The target is an ATPase with chaperone activity, or possibly one domain of it.

Target sequence: MYEENQSEIPESFMKLYVKPHQHKPSLPRAELTRRYELCEDLANMLVDTVSTQQFQLGITEDDALEKCWRGLQTQPDLVNGAESFWVVCRLAELLGWPLPESTWA

The site was mostly helical, with a nonpolar patch around L46, a helix end at Q56 and L57, and a charged stretch carrying D63, E66, K67 and R70. The binder was an antibody Fv.

Starting design: VH: EVQLVQSGAEVKKPGESLKISCKGSGYTFTDYWIGWVRQMPGKGLEWMGMINPGKSIIYYSEKFKVQVTISADKSISTAYLQWSSLKASDTAMYYCARNLTRASDAYGYWGQGTLVTVSS VL: DIVMTQTPLSLSVTPGQPASISCRSSQSLLSLVQLIALHWYLQKPGQSPQLLIYELSKRASGVPDRFSGSGSGTDFTLKISRVEAEDVGVYYCMQTLELRPTFGQGTKVEIK

The two are predicted to dock like this:
């Protein structure tokens, strides 16, 4: 019986914790993995909610992603600002929607 | 500058029909929701319903669903609230409001209000 | 419908003193993956309502930093760190968790 080895943390997520002029993340690997898995799980859990809101409110895909991003901003104990934008970009990928180019104001 | 300008005050008798208006300017009318809010004399705010003029989607409060009709004419950037048969209990101030941004549900912009008085 | 209950219904405050207004929802406004869509409005005497705080804690444009919003679950608070004469009026909370918003019954704030 073979177990496939497991979660590789995407470069896009690792970069959230790499400061300018540095090449290594600012978190220990175990903590980085825990944050990544939380954010990936959160993105997957939001797929149906975000697509339903987009349809019911008649808003654009970008507006629906912004609405989700605003919701994440109200939960600072769950995710930080950089993570919340990552989650929304991951949502766009899962939904097959265009990636947002920058955070909203 | 975003503005919502409502039609003027109305004095009506029970049983009469009425259609009041809310004209939006300074933004793309079809991109935003318009809500209607009632305030009876000396009372608080009550949400009545809202319309997305661009998609022709309308939601009503259960309390108001059979009492009023919400509509819009996007060619003149105007939302409407109308009654087929007014009652004395419809005497109130009526506000229209627009959401703050396309992605926000808060009412960021408010009309000046339309006072409707229904008396014999 | 989600019922929003405000306390107190009336508040008389000495100028310069803090004030606190509570808003309680009949259902949790907090879900794991949804926006906490609680907003506060001020209606000054003879005026239309104006947005004060949106999305729990964000101040609307032009709103002084003496106003702050907080809370979670079913309990929400608007705080005024130092009440001024221009702050008189009726304060309303409003939830927009689902498609159909509801307002609290209002809290009248007066200066004593």
């Amino acid at each position: 019986m073979y177990e496939e080895n497991q979660s590789e943390i995407p470069e896009s997520f690792m970069k959230l914790y790499v400061k300018p002029h540095q090449h290594k993340p600012s978190l220990p690997r175990a903590e980085l993995t825990r944050r990544y898995e939380l954010c990936e799980d959160l993105a997957n859990m939001l797929v149906d909610t975000v697509s339903t809101q987009q349809f019911q409110l008649g808003i654009t895909e970008d507006d629906a992603l912004e609405k989700c991003w605003r919701g994440l901003q109200t939960q600072p104990d769950l995710v930080n600002g950089a993570e919340s934008f990552w989650v929304v970009c991951r949502l766009a990928e899962l939904l097959g929607w265009p990636l947002p180019e920058s955070t909203w104001a | 500058e975003v503005q919502l300008v409502q039609s003027g005050a109305e004095v009506k008798k029970p049983g009469e029909s009425l259609k009041i208006s809310c004209k939006g300017s300074g933004y793309t009318f079809t991109d935003y929701w318009i809500g209607w809010v009632r305030q009876m004399p000396g009372k608080g705010l009550e949400w009545m319903g809202m319309i997305n003029p661009g998609k022709s989607i309308i939601y009503y409060s259960e309390k108001f669903k059979v009492q009023v009709t919400i509509s819009a004419d996007k060619s003149i950037s105007t939302a409407y609230l109308q009654w087929s048969s007014l009652k004395a209990s419809d005497t109130a101030m009526y506000y229209c409001a627009r959401n703050l941004t396309r992605a926000s549900d808060a009412y960021g912009y408010w009309g000046q209000g339309t006072l409707v008085t229904v008396s014999s | 419908d989600i019922v929003m209950t405000q306390t107190p219904l009336s508040l008389s405050v000495t100028p310069g003193q803090p004030a606190s207004i509570s808003c309680r929802s009949s259902q949790s406004l907090l879900s794991l993956v949804q926006l906490i869509a609680l907003h506060w409005y001020l209606q000054k005497p003879g005026q239309s309502p104006q947005l004060l705080i949106y999305e729990l804690s964000k101040r609307a444009s032009g709103v002084p930093d003496r106003f702050s919003g907080s809370g979670s679950g079913t309990d929400f608070t608007l705080k005024i760190s130092r009440v001024e004469a221009e702050d008189v009026g009726v304060y309303y909370c409003m939830q927009t968790l689902e498609l159909r918003p509801t307002f609290g019954q209002g809290t009248k704030v007066e200066i004593k």

Binder residues carry H: or L: for the heavy or light chain, numbered sequentially along each, while target residues have no prefix. Each step mutated the template, the best design so far. All structures and binding changes here were computed, not measured.

## Step 1: H:D105

Mutating D to N at position H:105 sent computed binding sharply down. H:D105 had formed a salt bridge with K67, and the variant could not be placed reliably. Asparagine is similar in size but neutral, so the charge probably mattered.

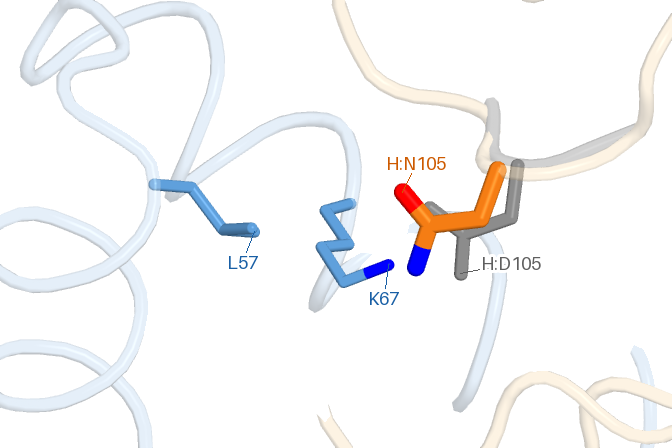
D to N at position H:105 near L57 and K67, with the old side chain gray, the new orange and target residues blue. These views use one predicted model apiece and draw its polar contacts as dashes; the description keeps to bonds found in a majority of the models.

## Step 2: L:I36

With I to L at position L:36, the prediction was about level, and the template stayed. Isoleucine had touched T74. Leucine also reached R70 and G71, and L:L32 met L42, but the extra contacts brought no clear benefit.

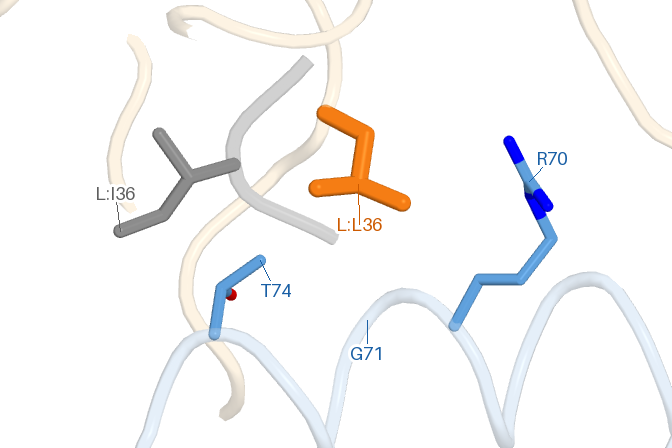
I to L at position L:36, beside R70, G71 and T74.

## Step 3: H:Y59

Y to F at position H:59 was far inferior by the score. Tyrosine had hydrogen bonded to the Q56 backbone. Phenylalanine lacks only the hydroxyl, yet no dependable complex emerged, suggesting that this bond was an anchor.

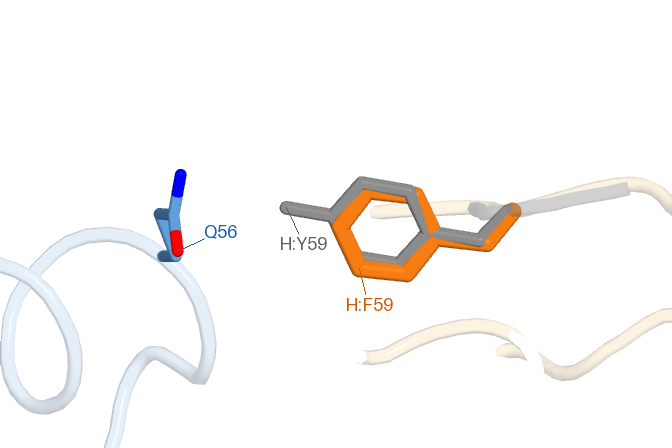
Y to F at position H:59 near Q56, overlaid on the template's pose.

## Step 4: L:L35

L to P at position L:35 came out ahead in the prediction and entered the template. Proline lay against R70 and G71, as leucine had. Elsewhere, the H:A103 backbone gained a hydrogen bond to K67, and L:L32 reached L46 and Q75. Proline restricts the backbone and may have steadied the first light-chain loop.

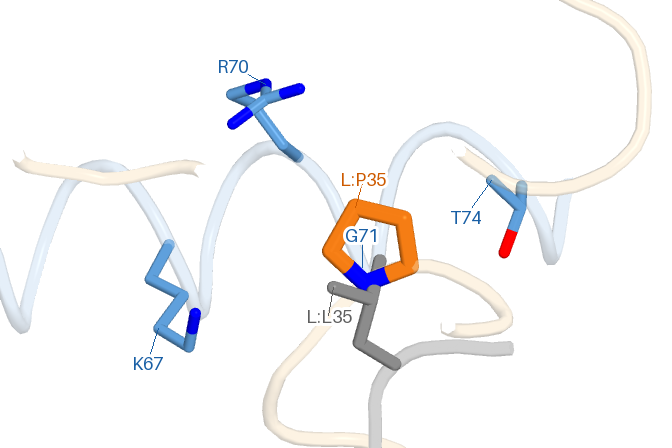
L to P at position L:35, with K67, R70, G71 and T74.

## Step 5: H:R102

Computed binding went down with R to Y at position H:102. Tyrosine still touched D63 but could not replace arginine's salt bridge, and the bridge from L:E55 to R70 also disappeared. Packing apparently did not make up for charge pairing.

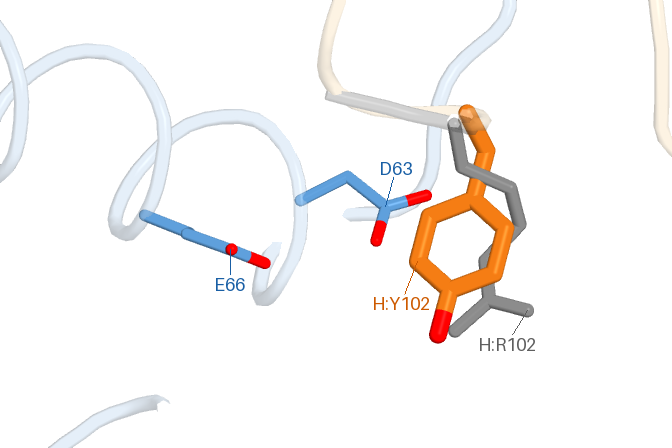
R to Y at position H:102, near D63 and E66.

## Step 6: L:P35

P to R at position L:35 fell far behind in the prediction. Proline had rested on R70 and G71, whereas the variant's placement was uncertain. Arginine may have loosened the loop while bringing positive charge too near R70.

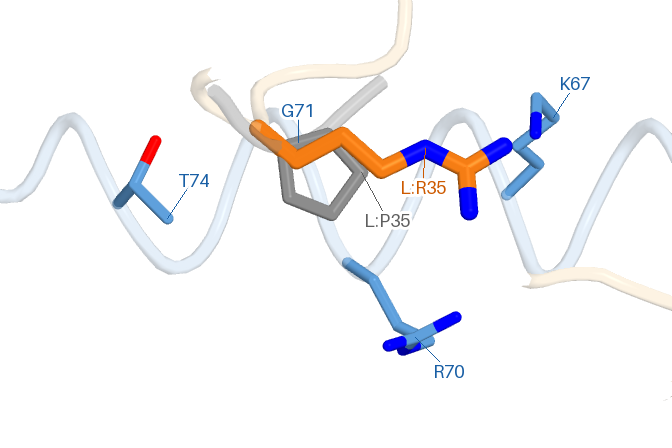
P to R at position L:35, overlaid on the template's pose near K67, R70, G71 and T74.

## Step 7: L:Y54

Changing Y to S at position L:54 left computed binding about the same and was not kept. This framework tyrosine had only grazed R70, and serine made no lasting contact, so there was probably little to lose.

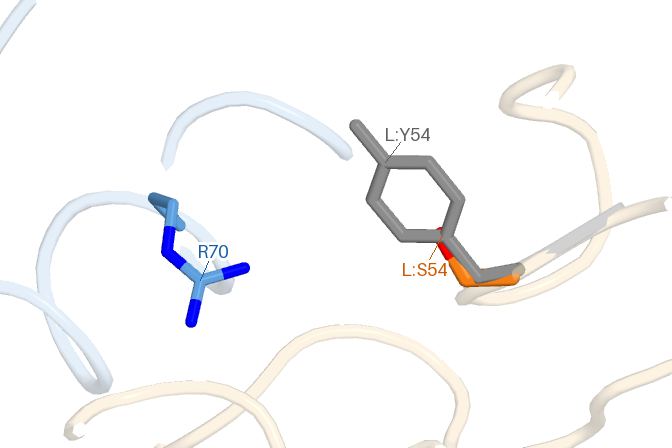
Y to S at position L:54, beside R70.

## Step 8: H:A103

The variant with A to T at position H:103 was superior by the score and became the template. Alanine had touched E66 and bonded to K67 through its backbone. Threonine preserved both, packed against D63 and K67, and hydrogen bonded to R70 through backbone and side chain. Its small, polar shape seemed to suit this charged helix.

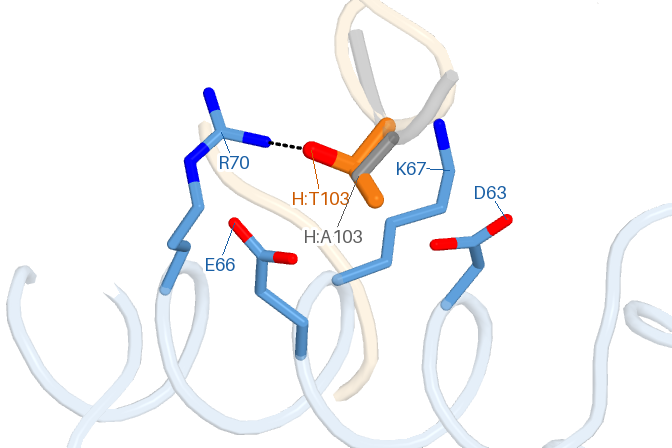
A to T at position H:103, among D63, E66, K67 and R70.

## Step 9: L:V33

V to Y at position L:33 roughly tied in the prediction, so valine stayed. Valine had contacted L46, T49 and V50, with a backbone hydrogen bond to C68. Tyrosine lay against T49 and Q53. New hydrogen bonds from H:T103 to E66 and L:S31 to Q75 may have offset packing lost by H:T103 and L:L32.

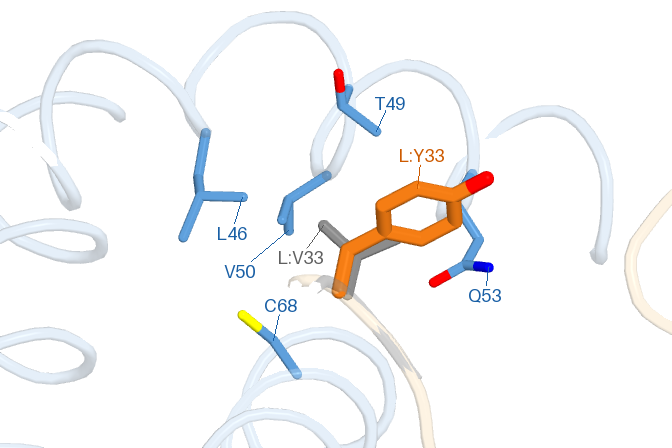
V to Y at position L:33, with L46, T49, V50, Q53 and C68.

## Step 10: L:L32

Computed binding hardly moved with L to F at position L:32, and the template was unchanged. The larger ring kept leucine's contacts with L46 and Q75 and added M45 and L78. Covering more of this patch was apparently not enough to help.

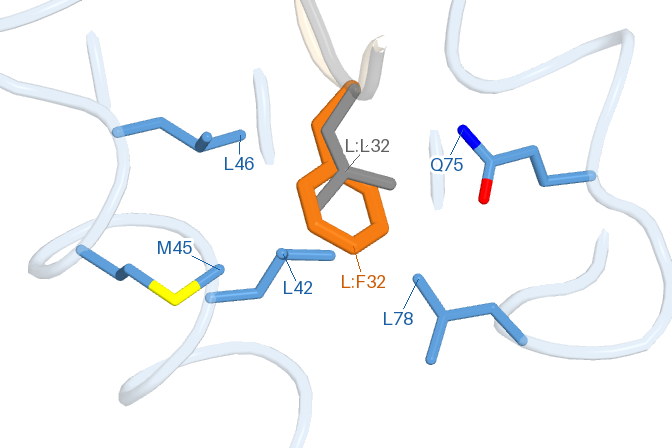
L to F at position L:32, with L42, M45, L46, Q75 and L78.

## Step 11: H:K55 and L:L32

Together, K to M at position H:55 and L to W at position L:32 were inferior by the score. Methionine touched G58 as lysine had. Tryptophan kept L46 but traded Q75 for L42 and M45. Either its bulk or the loss of lysine's charge could have been responsible.

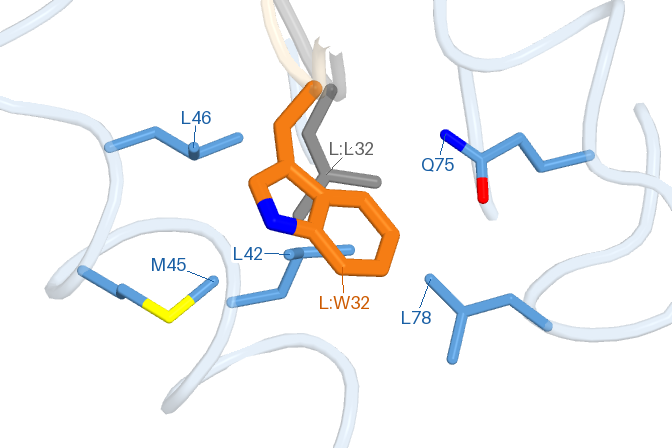
L to W at position L:32, with L42, M45, L46, Q75 and L78.

## Step 12: H:T103 and L:L32

Pairing T to I at position H:103 with L to P at position L:32 came out about even in the prediction, and neither was kept. Isoleucine packed like threonine but lost the hydrogen bonds to R70, while proline held L46 but not Q75. R70 also parted from both the attractive L:E55 and the repulsive L:K58. These contacts did not readily explain the tie.

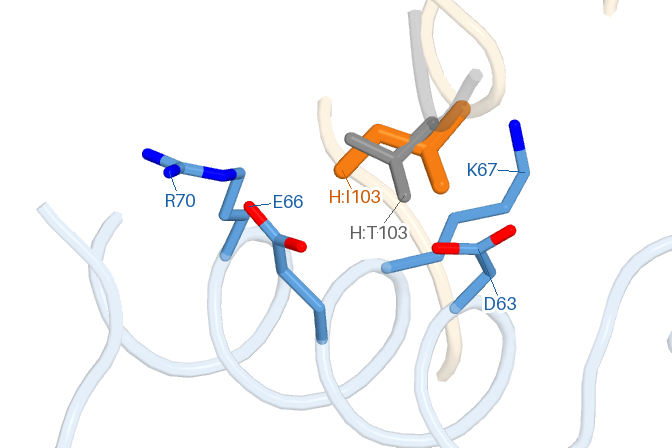
T to I at position H:103, among D63, E66, K67 and R70.

## Step 13: L:V33 and L:P35

V to Q at position L:33 plus P to Y at position L:35 drove computed binding far down. The old residues had sat against the L46 patch and against R70 and G71, and the variant found no convincing fit. Larger side chains or the loss of proline may have disturbed the loop, but neither mutation was tested alone.

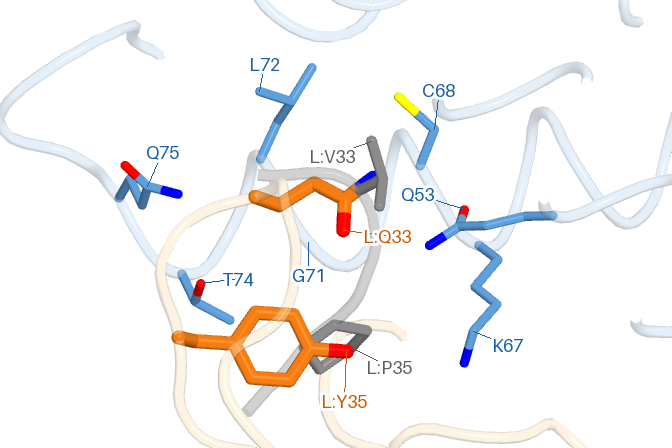
V to Q at position L:33 and P to Y at position L:35, near Q53, K67, C68, G71 and Q75.

## Step 14: H:W33

W to I at position H:33 was comparable by the score, and tryptophan stayed. It had packed against L57 and hydrogen bonded to its backbone, whereas isoleucine only brushed that residue. Neighbours may have compensated: H:N52 bonded to the G58 backbone, H:Y59 leaned on Q56, and L:L99 met L57.

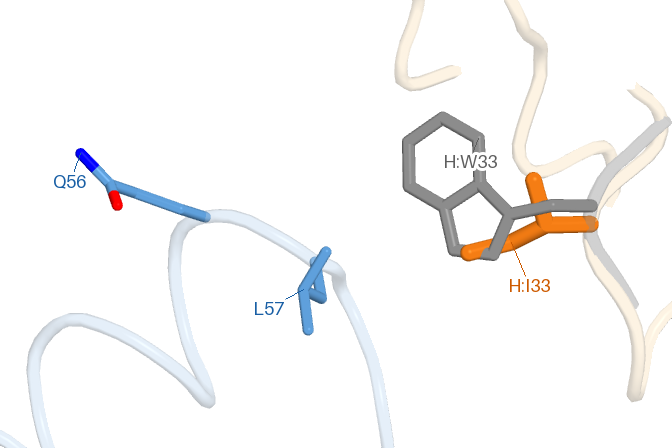
W to I at position H:33, beside Q56 and L57.

## Step 15: H:T103

T to R at position H:103 came out behind in the prediction. Arginine formed salt bridges with D63 and E66 but gave up threonine's hydrogen bonds to R70. H:R102 also lost its packing against D63, and L:E55 its bridge to R70. The long side chain may have disrupted more than it added.

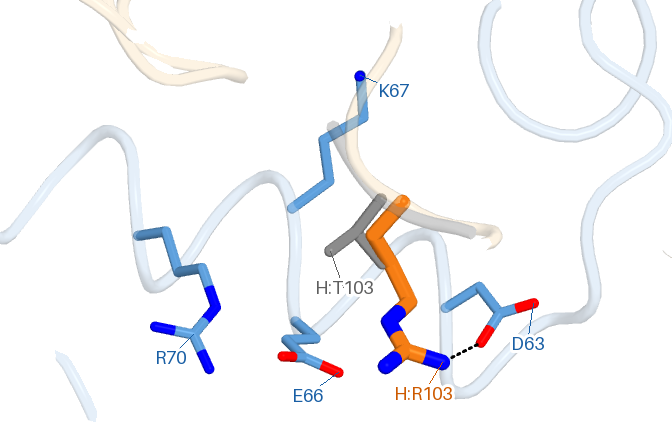
T to R at position H:103, among D63, E66, K67 and R70.

## Step 16: L:V33 and L:P101

With V to A at position L:33 and P to R at position L:101, computed binding went up, and both joined the template. Alanine kept T49, let go of L46, V50 and C68, and bonded to Q53 through its backbone. L:Q34 also gained a hydrogen bond to Q53, and L:L32 shifted from L46 to L78. Arginine just grazed L57, where proline had made no stable contact. The loop may have settled better, though neither mutation could be credited alone.

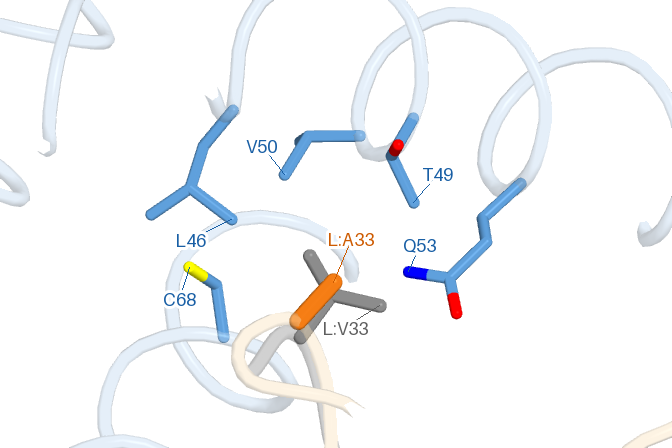
V to A at position L:33, with L46, T49, V50, Q53 and C68.

## Step 17: H:T103 and L:L32

Combining T to E at position H:103 with L to K at position L:32 was far inferior by the score. Threonine had nestled against D63, E66 and K67, and leucine against Q75 and L78. The variant had no trustworthy placement. Glutamate may have repelled the target's acids, or lysine may have fitted poorly among nonpolar neighbours.

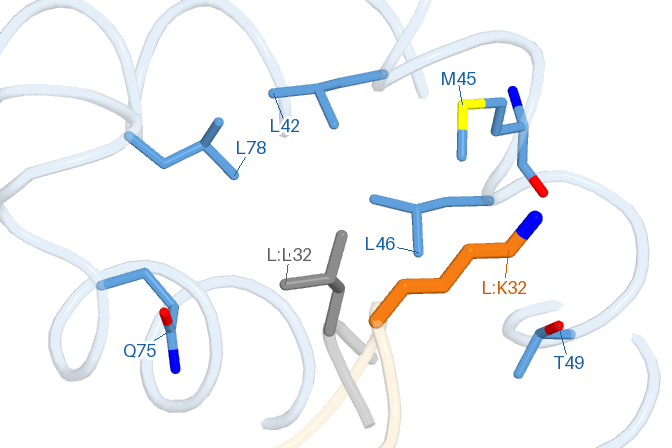
L to K at position L:32, overlaid on the template's pose near L42, M45, L46, T49, Q75 and L78.

## Step 18: H:R102 and H:D105

R to E at position H:102 with D to K at position H:105 landed far behind in the prediction. The original residues had formed salt bridges with D63 and K67, and no reliable complex emerged after the swap. Each reversal would set like charges face to face, a likely cause.

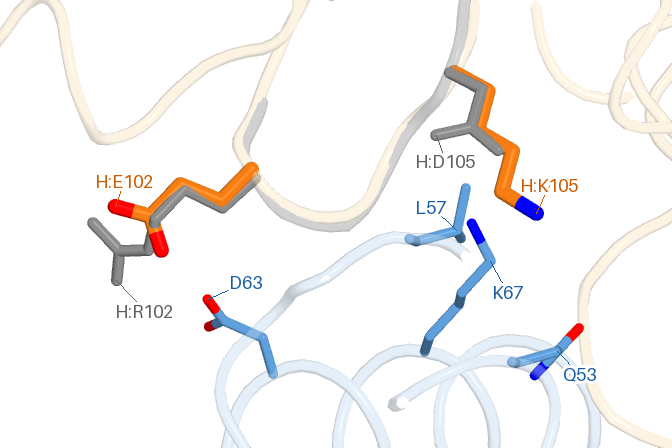
R to E at position H:102 and D to K at position H:105, overlaid on the template's pose near Q53, L57, D63 and K67.

## What this target wants

The best design came from step 16 and was far ahead of the start in the prediction, with a confidently modelled interface. Its new residues were H:T103, L:A33, L:P35 and L:R101.

Final design: VH: EVQLVQSGAEVKKPGESLKISCKGSGYTFTDYWIGWVRQMPGKGLEWMGMINPGKSIIYYSEKFKVQVTISADKSISTAYLQWSSLKASDTAMYYCARNLTRTSDAYGYWGQGTLVTVSS VL: DIVMTQTPLSLSVTPGQPASISCRSSQSLLSLAQPIALHWYLQKPGQSPQLLIYELSKRASGVPDRFSGSGSGTDFTLKISRVEAEDVGVYYCMQTLELRRTFGQGTKVEIK

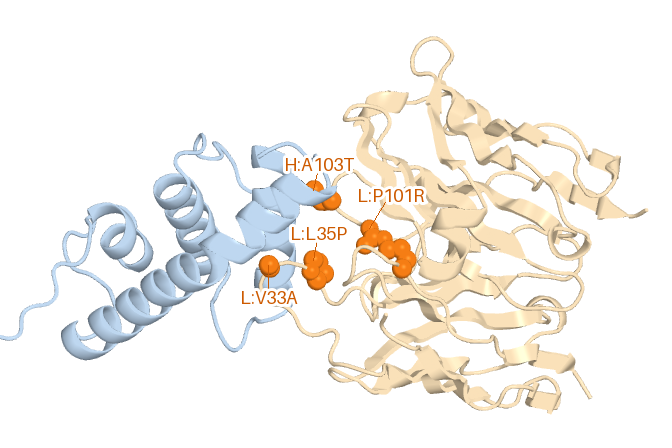
The final complex, with the target pale blue, the binder pale orange and side chains changed from the start as orange spheres.

The predictions favored matching the charged helix, with positive H:R102 facing D63, negative H:D105 facing K67, and small, polar H:T103 bonding to R70. They also favored the H:Y59 hydroxyl at the Q56 backbone, proline at L:35 against R70 and G71, and alanine at L:33 paired with arginine at L:101.

There was more latitude at H:33, L:36 and L:54, and extra bulk at L:32 or L:33 brought no predicted gain. The results argued against removing or reversing the heavy-chain salt bridges, dropping the H:Y59 hydroxyl, and placing arginine at L:35 or H:103.